# Reading the interface between a minibinder and uracil phosphoribosyltransferase

The starting design is a 67-residue minibinder that lays its first strand alongside the N-terminal strand of its target, uracil phosphoribosyltransferase from Halymeniaceae. All structures and binding effects described here are computed, not measured.

Target sequence: MQLNIYIVSHPIIQQLSSQIMNPTLVSQNMYNESYRKLGLLMIYEVMRKWMYIQNIYIKQIDHIQTFCTLKQKESYMILTDLVDSYNFITDALNLIPGVELNHINFRQKLDKMNNCTINMNNKKQQKIIIVNLHINNDILINFLDYLTKEKHVKINQIKIICITCKHQILEKIGNKYPDLNIYTTKIL

Starting design: GTTPYRIYIIDWDDDEIFFDITAIAHKKKGSDDEDDYDYDFIVPPPKRPPTKNDKRVLQEFMDAFKQ

Predicted complex (target, then binder):
Amino acid sequence: MQLNIYIVSHPIIQQLSSQIMNPTLVSQNMYNESYRKLGLLMIYEVMRKWMYIQNIYIKQIDHIQTFCTLKQKESYMILTDLVDSYNFITDALNLIPGVELNHINFRQKLDKMNNCTINMNNKKQQKIIIVNLHINNDILINFLDYLTKEKHVKINQIKIICITCKHQILEKIGNKYPDLNIYTTKIL
Amino acid sequence: GTTPYRIYIIDWDDDEIFFDITAIAHKKKGSDDEDDYDYDFIVPPPKRPPTKNDKRVLQEFMDAFKQ
Repeated sequence: MQLNIYIVSHPIIQQLSSQIMNPTLVSQNMYNESYRKLGLLMIYEVMRKWMYIQNIYIKQIDHIQTFCTLKQKESYMILTDLVDSYNFITDALNLIPGVELNHINFRQKLDKMNNCTINMNNKKQQKIIIVNLHINNDILINFLDYLTKEKHVKINQIKIICITCKHQILEKIGNKYPDLNIYTTKIL
Repeated sequence: GTTPYRIYIIDWDDDEIFFDITAIAHKKKGSDDEDDYDYDFIVPPPKRPPTKNDKRVLQEFMDAFKQ
């Protein structure tokens, strides 16, 4: 029973993360592109253990035409604050067929109001990706409390994606949600 | 307090390698500052020799707690 932290250390990821953390050293266009590329690659790392491929064979008169597609075993949902993360997730949404996208305002305290933006009552086996680019306060913990207590989501349905995460927040998460999977590029 | 972590280092070659690290937080004597902790780590011997990248990532993880 421990917090599972996936540190994505590929050199390309480290370069992209560094550009995002040093925005005065790059143009605005490079900064936006770095976010988009990093988001695509981070979501790729999360998804590559969840997705399976399948081949579709189309009979023709004189040959069989093969088409590779994704076999979707479960439904997927991305929960994120689109104000902060739209560049991060834009390209990745096209990689996940049928993914549901739900906007969560992480800047306000979670209370009954966020109940209206999440429709999870019929999604028993849904896999949930929470994208919170910089985990530096208790807002994520309060949202996890909401999902587990109010919506009865199991922790094994959830993976967290962030770019940075403060160790003080990891300690709080680890004490309360010790089996959670968190993907990051850097611990602060 | 104690917090156990399992650190997976995702690199080009293998994503199934992990390292277990337990962080032990000690409140600094006489301090009322929120970030005033000293940290010790318990790192069991790894099952396989760590690479140069593994050592760097693990050291950066532990160093983050000392800021």

Binder residues Pro4, Arg6, Tyr8 and Ile10 pair with the target strand through backbone hydrogen bonds. On one face of this shared sheet, binder Tyr5 and Ile7 join helix residues Val57 and Phe61 to cover a nonpolar patch around target Ile5 and Ile7. Nearby, binder Tyr39, Ala64 and Phe65 gather at target His167.

Each trial mutates the reference, meaning the best binder so far, and is compared with it.

## Trial 1: Ile7→Leu

Binder Ile7, in the first strand, rests against target Ile5 and Ile7. What happens when its isomer leucine takes over?

Prediction: Predicted binding is improved, and this variant becomes the reference. Leu7 touches the same isoleucines, so the contacts alone do not explain the gain. Branching farther from the backbone may fit the patch more comfortably.

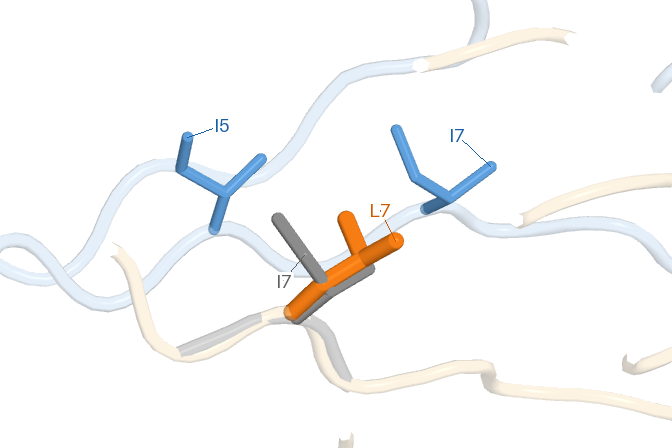
Ile7→Leu beside target Ile5 and Ile7, with the old side chain gray, the new one orange and target residues blue. Here and below, any dashes link polar atoms that lie close in one sampled model; the text counts only contacts that most of the models share.

## Trial 2: Trp12→Leu

In the new reference, binder loop residue Trp12 leans on target His10. How does a smaller nonpolar side chain compare?

Prediction: Predicted binding is essentially unchanged, and the reference keeps Trp12. Leucine also reaches target His10, suggesting that this contact does not need a large ring.

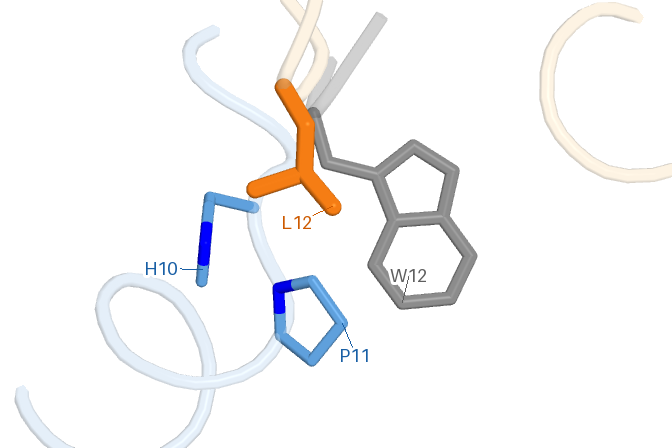
Trp12→Leu with target His10 and Pro11.

## Trial 3: Arg6→Ser + Tyr8→Pro

Binder Arg6 touches target Gln2, while binder Tyr8 lies against target Asn4 and Tyr6. Both also hydrogen-bond to the target backbone. What follows from replacing them together?

Prediction: The predicted loss is large, and neither mutation is kept. No reliable bound arrangement emerges. Proline lacks the amide hydrogen used in strand pairing, a plausible cause, although losing the arginine may contribute.

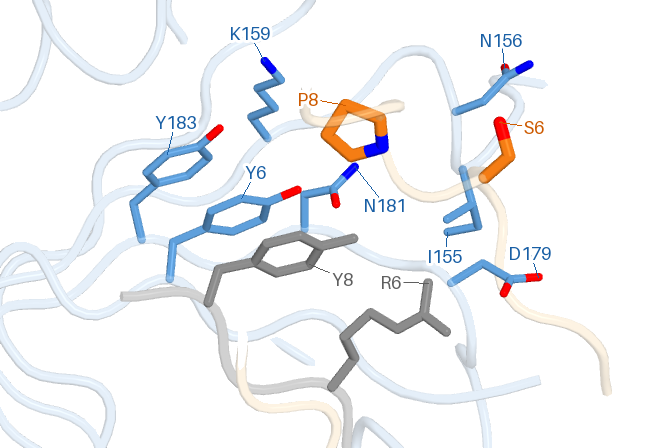
Arg6→Ser + Tyr8→Pro laid onto the reference pose, with target residues including Tyr6, Asp179 and Tyr183.

## Trial 4: Tyr8→Met + Phe65→Leu

Binder Tyr8 covers target Asn4 and Tyr6, and Phe65 in the binder helix meets target His167. What if both become nonaromatic?

Prediction: Predicted binding is greatly reduced, so the reference stands. Met8 retains the backbone bonds and touches target Tyr6, but not Asn4; Leu65 still meets target His167. Binder Tyr5 also leaves target Leu170. Flat rings may cover these surfaces better, but the two effects cannot be separated.

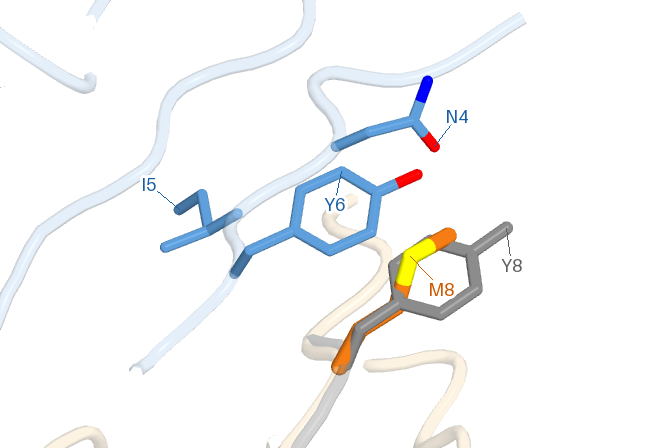
Tyr8→Met with target Asn4, Ile5 and Tyr6.

## Trial 5: Arg6→Glu + Leu7→His

Binder Arg6 lies against target Gln2, and Leu7 against target Ile5 and Ile7. What comes of reversing one's charge and giving the other a polar ring?

Prediction: A large predicted loss rules the pair out. The binder cannot be placed with confidence, so its contacts are unknown. Histidine may be costly to bury among isoleucines, and glutamate may also be unwelcome.

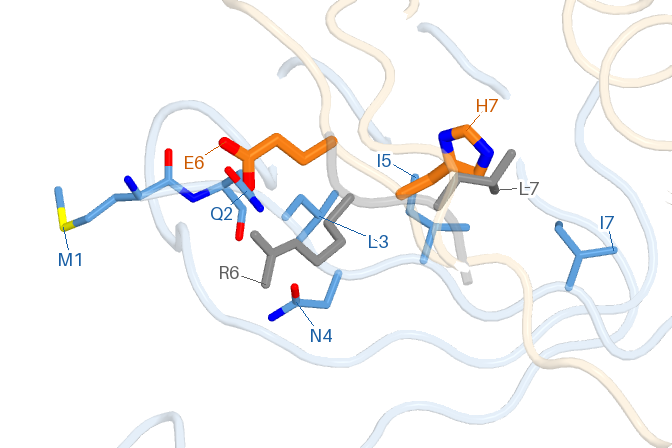
Arg6→Glu + Leu7→His laid onto the reference pose, near target Gln2, Asn4, Ile5 and Ile7.

## Trial 6: Ile10→Arg + Glu16→Asp

Binder Ile10 contacts target Tyr6, Val8, Glu45 and Tyr183. Glu16, in the binder's second strand, forms a salt bridge with target Lys49. How do an added positive charge and a shorter acid fare?

Prediction: There is no clear predicted change, and the reference stays. Arg10 preserves the backbone bonds and forms a salt bridge with target Glu45, but sits near the like-charged target Arg48 and gives up Val8 and Tyr183. Asp16 scarcely reaches target Lys49. Gains and losses may cancel.

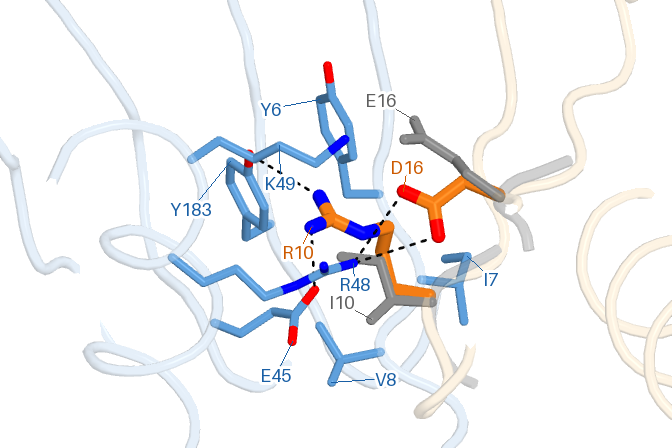
Ile10→Arg + Glu16→Asp with target residues including Glu45, Arg48 and Lys49.

## Trial 7: Pro4→Ala + Leu7→Tyr

Binder Pro4 touches target Gln2, while Leu7 covers target Ile5 and Ile7. What happens when the first shrinks and the second grows?

Prediction: Predicted binding is sharply reduced, and the pair is dropped. The binder shifts: Tyr7 meets target Ile5 and Ile187, Ala4 only grazes target Met1, and binder Arg6 loses its backbone bond to target Ile5. Tyrosine's length and hydroxyl may suit the patch poorly, though Ala4 could share the blame.

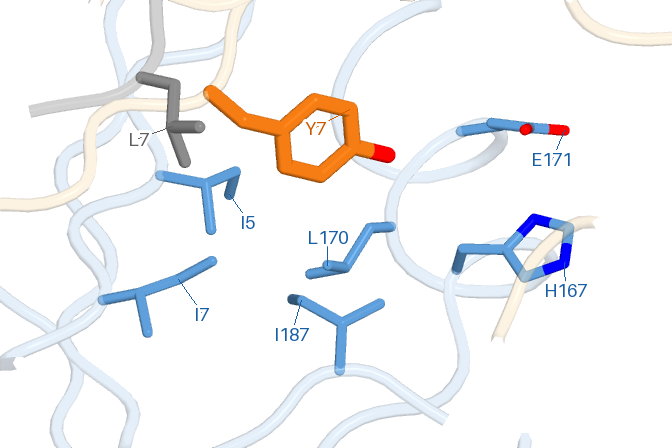
Leu7→Tyr with target residues including Ile5, Ile7 and Ile187.

## Trial 8: Asp14→Gly + Ala25→Lys

In the binder's second strand, Asp14 just brushes target Arg48, and Ala25 hardly reaches target Glu171. What does removing one side chain and lengthening the other do?

Prediction: The result is a predicted gain, and both mutations enter the reference. Lys25 forms a salt bridge with target Glu171, which loses its hydrogen bond to binder Tyr39. Gly14 makes no lasting target contact. The new charge pair is a likely reason, but it is not tested alone.

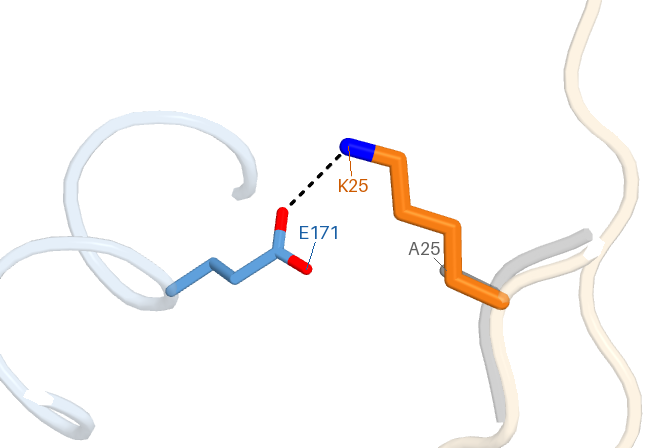
Ala25→Lys with target Glu171.

## Trial 9: Ile10→Phe + Tyr39→Ser

Binder Ile10 now touches target Tyr6, Val8, His10 and Tyr183. Tyr39, in the binder's third strand, rests on target His167. What if one position gains a ring and the other loses one?

Prediction: The predicted loss is large, leaving the reference in place. Phe10 keeps its backbone bonds and most neighbours, whereas Ser39 no longer holds the target. Binder Tyr5 again leaves target Leu170. Uncovering target His167 may be responsible, as may crowding by Phe10.

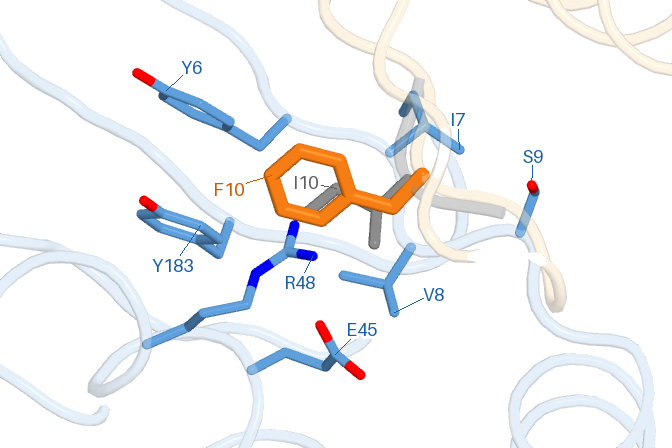
Ile10→Phe with target residues including Tyr6, Val8 and Tyr183.

## Trial 10: Ala64→Gly + Phe65→Ile

Binder Ala64 nestles against target Ile187 and Leu188, and its backbone hydrogen-bonds to target His167, which binder Phe65 also touches. How does this end of the helix respond to the substitutions?

Prediction: Predicted binding is reduced, and neither mutation is carried forward. Gly64 only skims the target, while Ile65 contacts target His167 and makes a backbone hydrogen bond to it. Lost packing or a less stable helix could explain the decline.

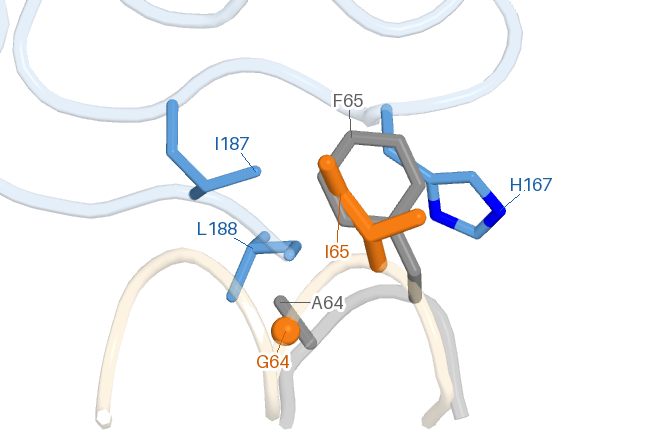
Ala64→Gly + Phe65→Ile with target His167, Ile187 and Leu188.

## Trial 11: Tyr5→Phe + Tyr8→Phe

Binder Tyr5 contacts target Leu3, Ile5 and Leu170, and binder Tyr8 contacts target Asn4 and Tyr6. Do their hydroxyl groups matter?

Prediction: Predicted binding is about the same, so the tyrosines remain. Both phenylalanines keep those partners, and Phe5 also touches target Glu171. The rings appear to do the work.

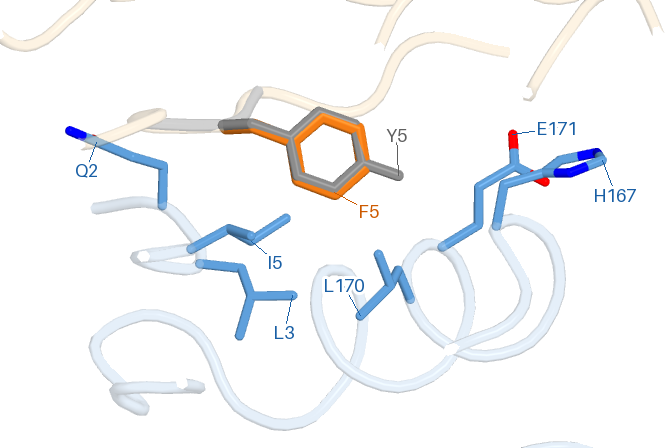
Tyr5→Phe with target residues including Leu3, Ile5, Leu170 and Glu171.

## Trial 12: Trp12→Asp

Binder Trp12 now lies across target His10, Pro11 and Ile12. What does a small acid do here?

Prediction: Neither a clear gain nor a clear loss is predicted, and Trp12 stays. Asp12 touches only target His10. Together with the leucine variant, this suggests that the loop's side-chain packing contributes little.

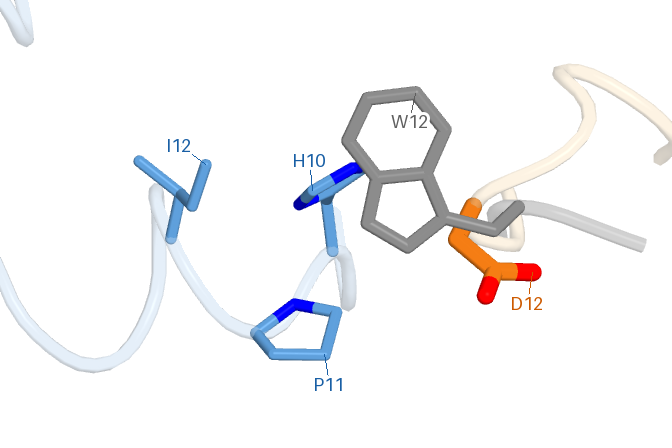
Trp12→Asp with target His10, Pro11 and Ile12.

## Trial 13: Asp15→Lys + Met62→Lys

Neither Asp15 in the binder's second strand nor Met62 in its helix consistently touches the target. What does added positive charge do?

Prediction: Predicted binding is effectively unchanged, and the reference is retained. Neither lysine engages the target, which probably explains the indifference, although binder Phe61 loses contact with target Ile5.

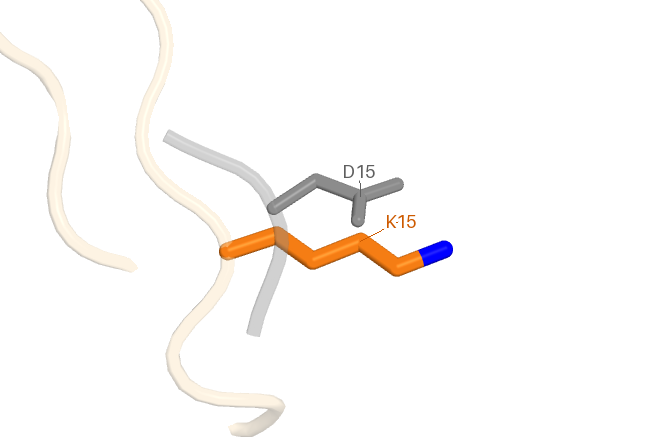
Asp15→Lys, with no target residue close enough to draw.

## Trial 14: Leu7→Phe + Asp20→Asn

Binder Leu7 sits on target Ile5 and Ile7, while Asp20 in the binder's second strand grazes target Gln2. How do a nonpolar ring and a neutral amide compare?

Prediction: Predicted binding holds level, and neither mutation is adopted. Phe7 covers both isoleucines, and Asn20 hydrogen-bonds to target Gln2. Binder position 7 seems to accept a ring without polar groups, unless Asn20 masks a cost.

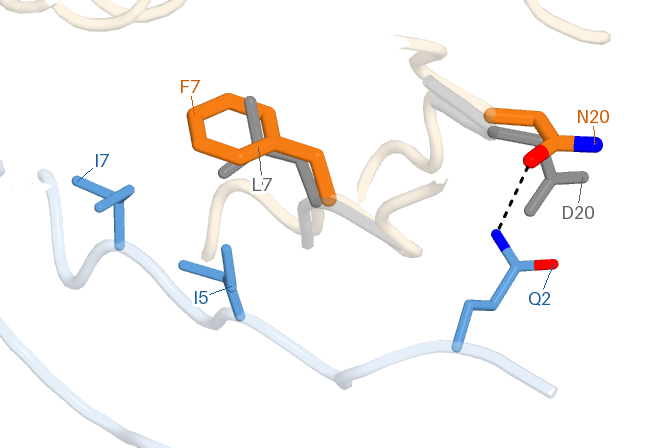
Leu7→Phe + Asp20→Asn with target Gln2, Ile5 and Ile7.

## Trial 15: Gln67→Asn

Gln67, the binder's C-terminal residue, has no regular partner on the target. Does shortening it matter?

Prediction: No appreciable change is predicted, so the reference keeps Gln67. Asn67 likewise finds no steady partner, consistent with a conservative swap outside the interface.

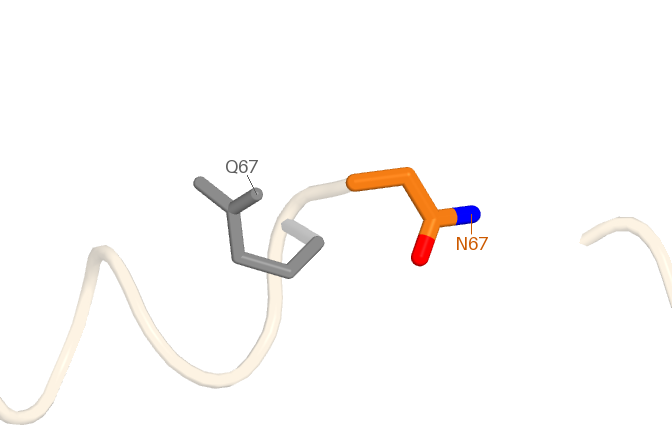
Gln67→Asn, with no target residue near enough to show.

## Trial 16: Leu7→Arg

Binder Leu7 contacts target Ile5 and Ile7. What happens with a long, positively charged side chain there?

Prediction: This single mutation brings a large predicted loss, and Leu7 stays. The binder moves, placing Arg7 against target Gln2 with a backbone bond to target Ile5, and binder Tyr5 loses target Leu3 and Ile5. The shift probably avoids burying a charge in the nonpolar patch.

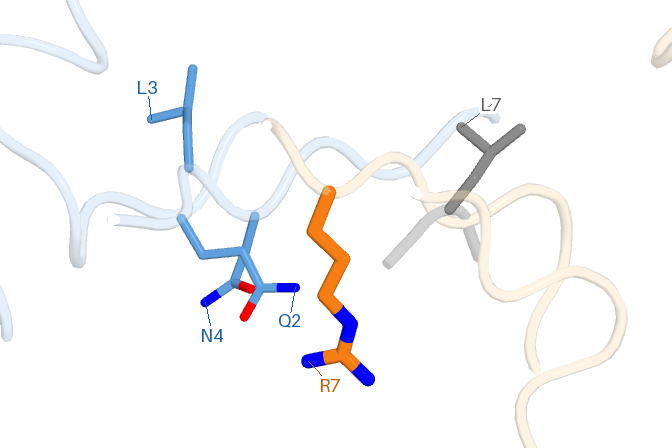
Leu7→Arg, with the old binder laid onto the new pose beside target Gln2, Leu3 and Asn4.

## Trial 17: Phe18→Arg + Lys66→Asn

Phe18 in the binder's second strand and Lys66 in its helix make no persistent target contact. What follows from changing both?

Prediction: Predicted binding is improved, and both mutations join the reference. Neither new residue holds the target, but binder Arg6 gains packing and a hydrogen bond with target Asn4, and the backbone of binder Tyr5 bonds to target Gln2. The effect may be indirect; the contacts do not establish its cause.

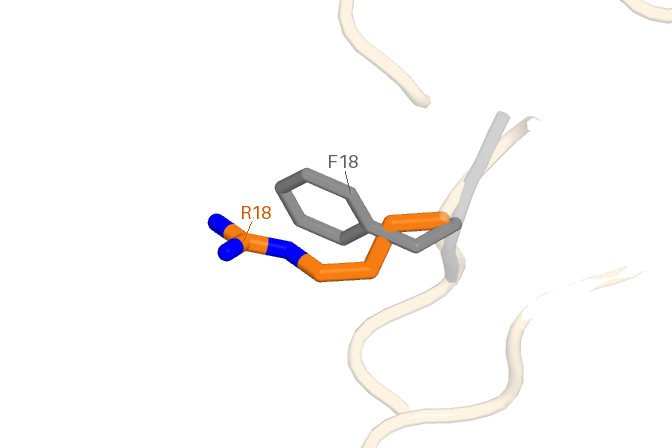
Phe18→Arg, with no target residue within drawing range.

## The resulting design

The best design comes from trial 17 and carries Ile7→Leu + Asp14→Gly + Phe18→Arg + Ala25→Lys + Lys66→Asn. Its predicted binding is greatly improved over the start, and its interface is modelled with confidence.

Final design: GTTPYRLYIIDWDGDEIRFDITAIKHKKKGSDDEDDYDYDFIVPPPKRPPTKNDKRVLQEFMDAFNQ

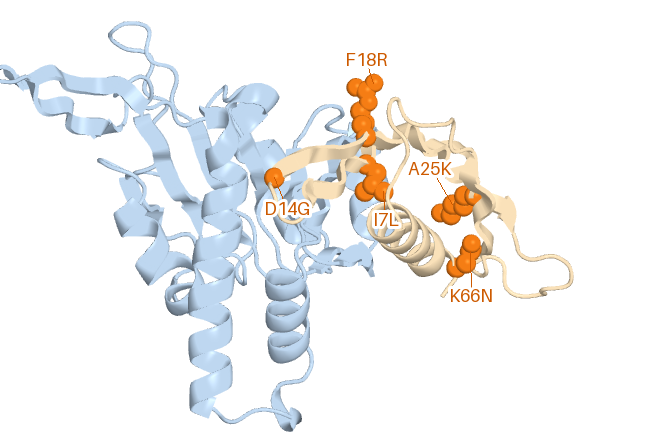
The whole final complex, with the target pale blue, the binder pale orange and side chains that differ from the start as orange spheres.

## What this target wants from a binder

The predictions favor a strand, binder residues 4 to 10, that pairs with the target's N-terminal strand. Binder position 7 calls for a nonpolar side chain against target Ile5 and Ile7: leucine outperforms isoleucine, and phenylalanine appears tolerated. Tyrosine or phenylalanine serves at binder positions 5 and 8. Binder Val57 and Phe61 complete the nonpolar cover, though neither is varied.

Around this core, the favored design keeps binder Tyr39 and Phe65 on target His167, and binder Ala64 against target Ile187 and Leu188. It also pairs binder Arg6, Glu16 and Lys25 with the opposite charges of target Asp179, Lys49 and Glu171, respectively. Evidence for these positions comes only from paired mutations, and the Glu16 bridge may be dispensable. Binder positions 12, 15, 62 and 67 look permissive.

The predictions argue most directly against arginine at binder position 7. Paired mutations also caution against polar rings there, proline in the middle of the pairing strand, glycine at binder position 64, and removing the binder's rings at positions 8, 39 and 65.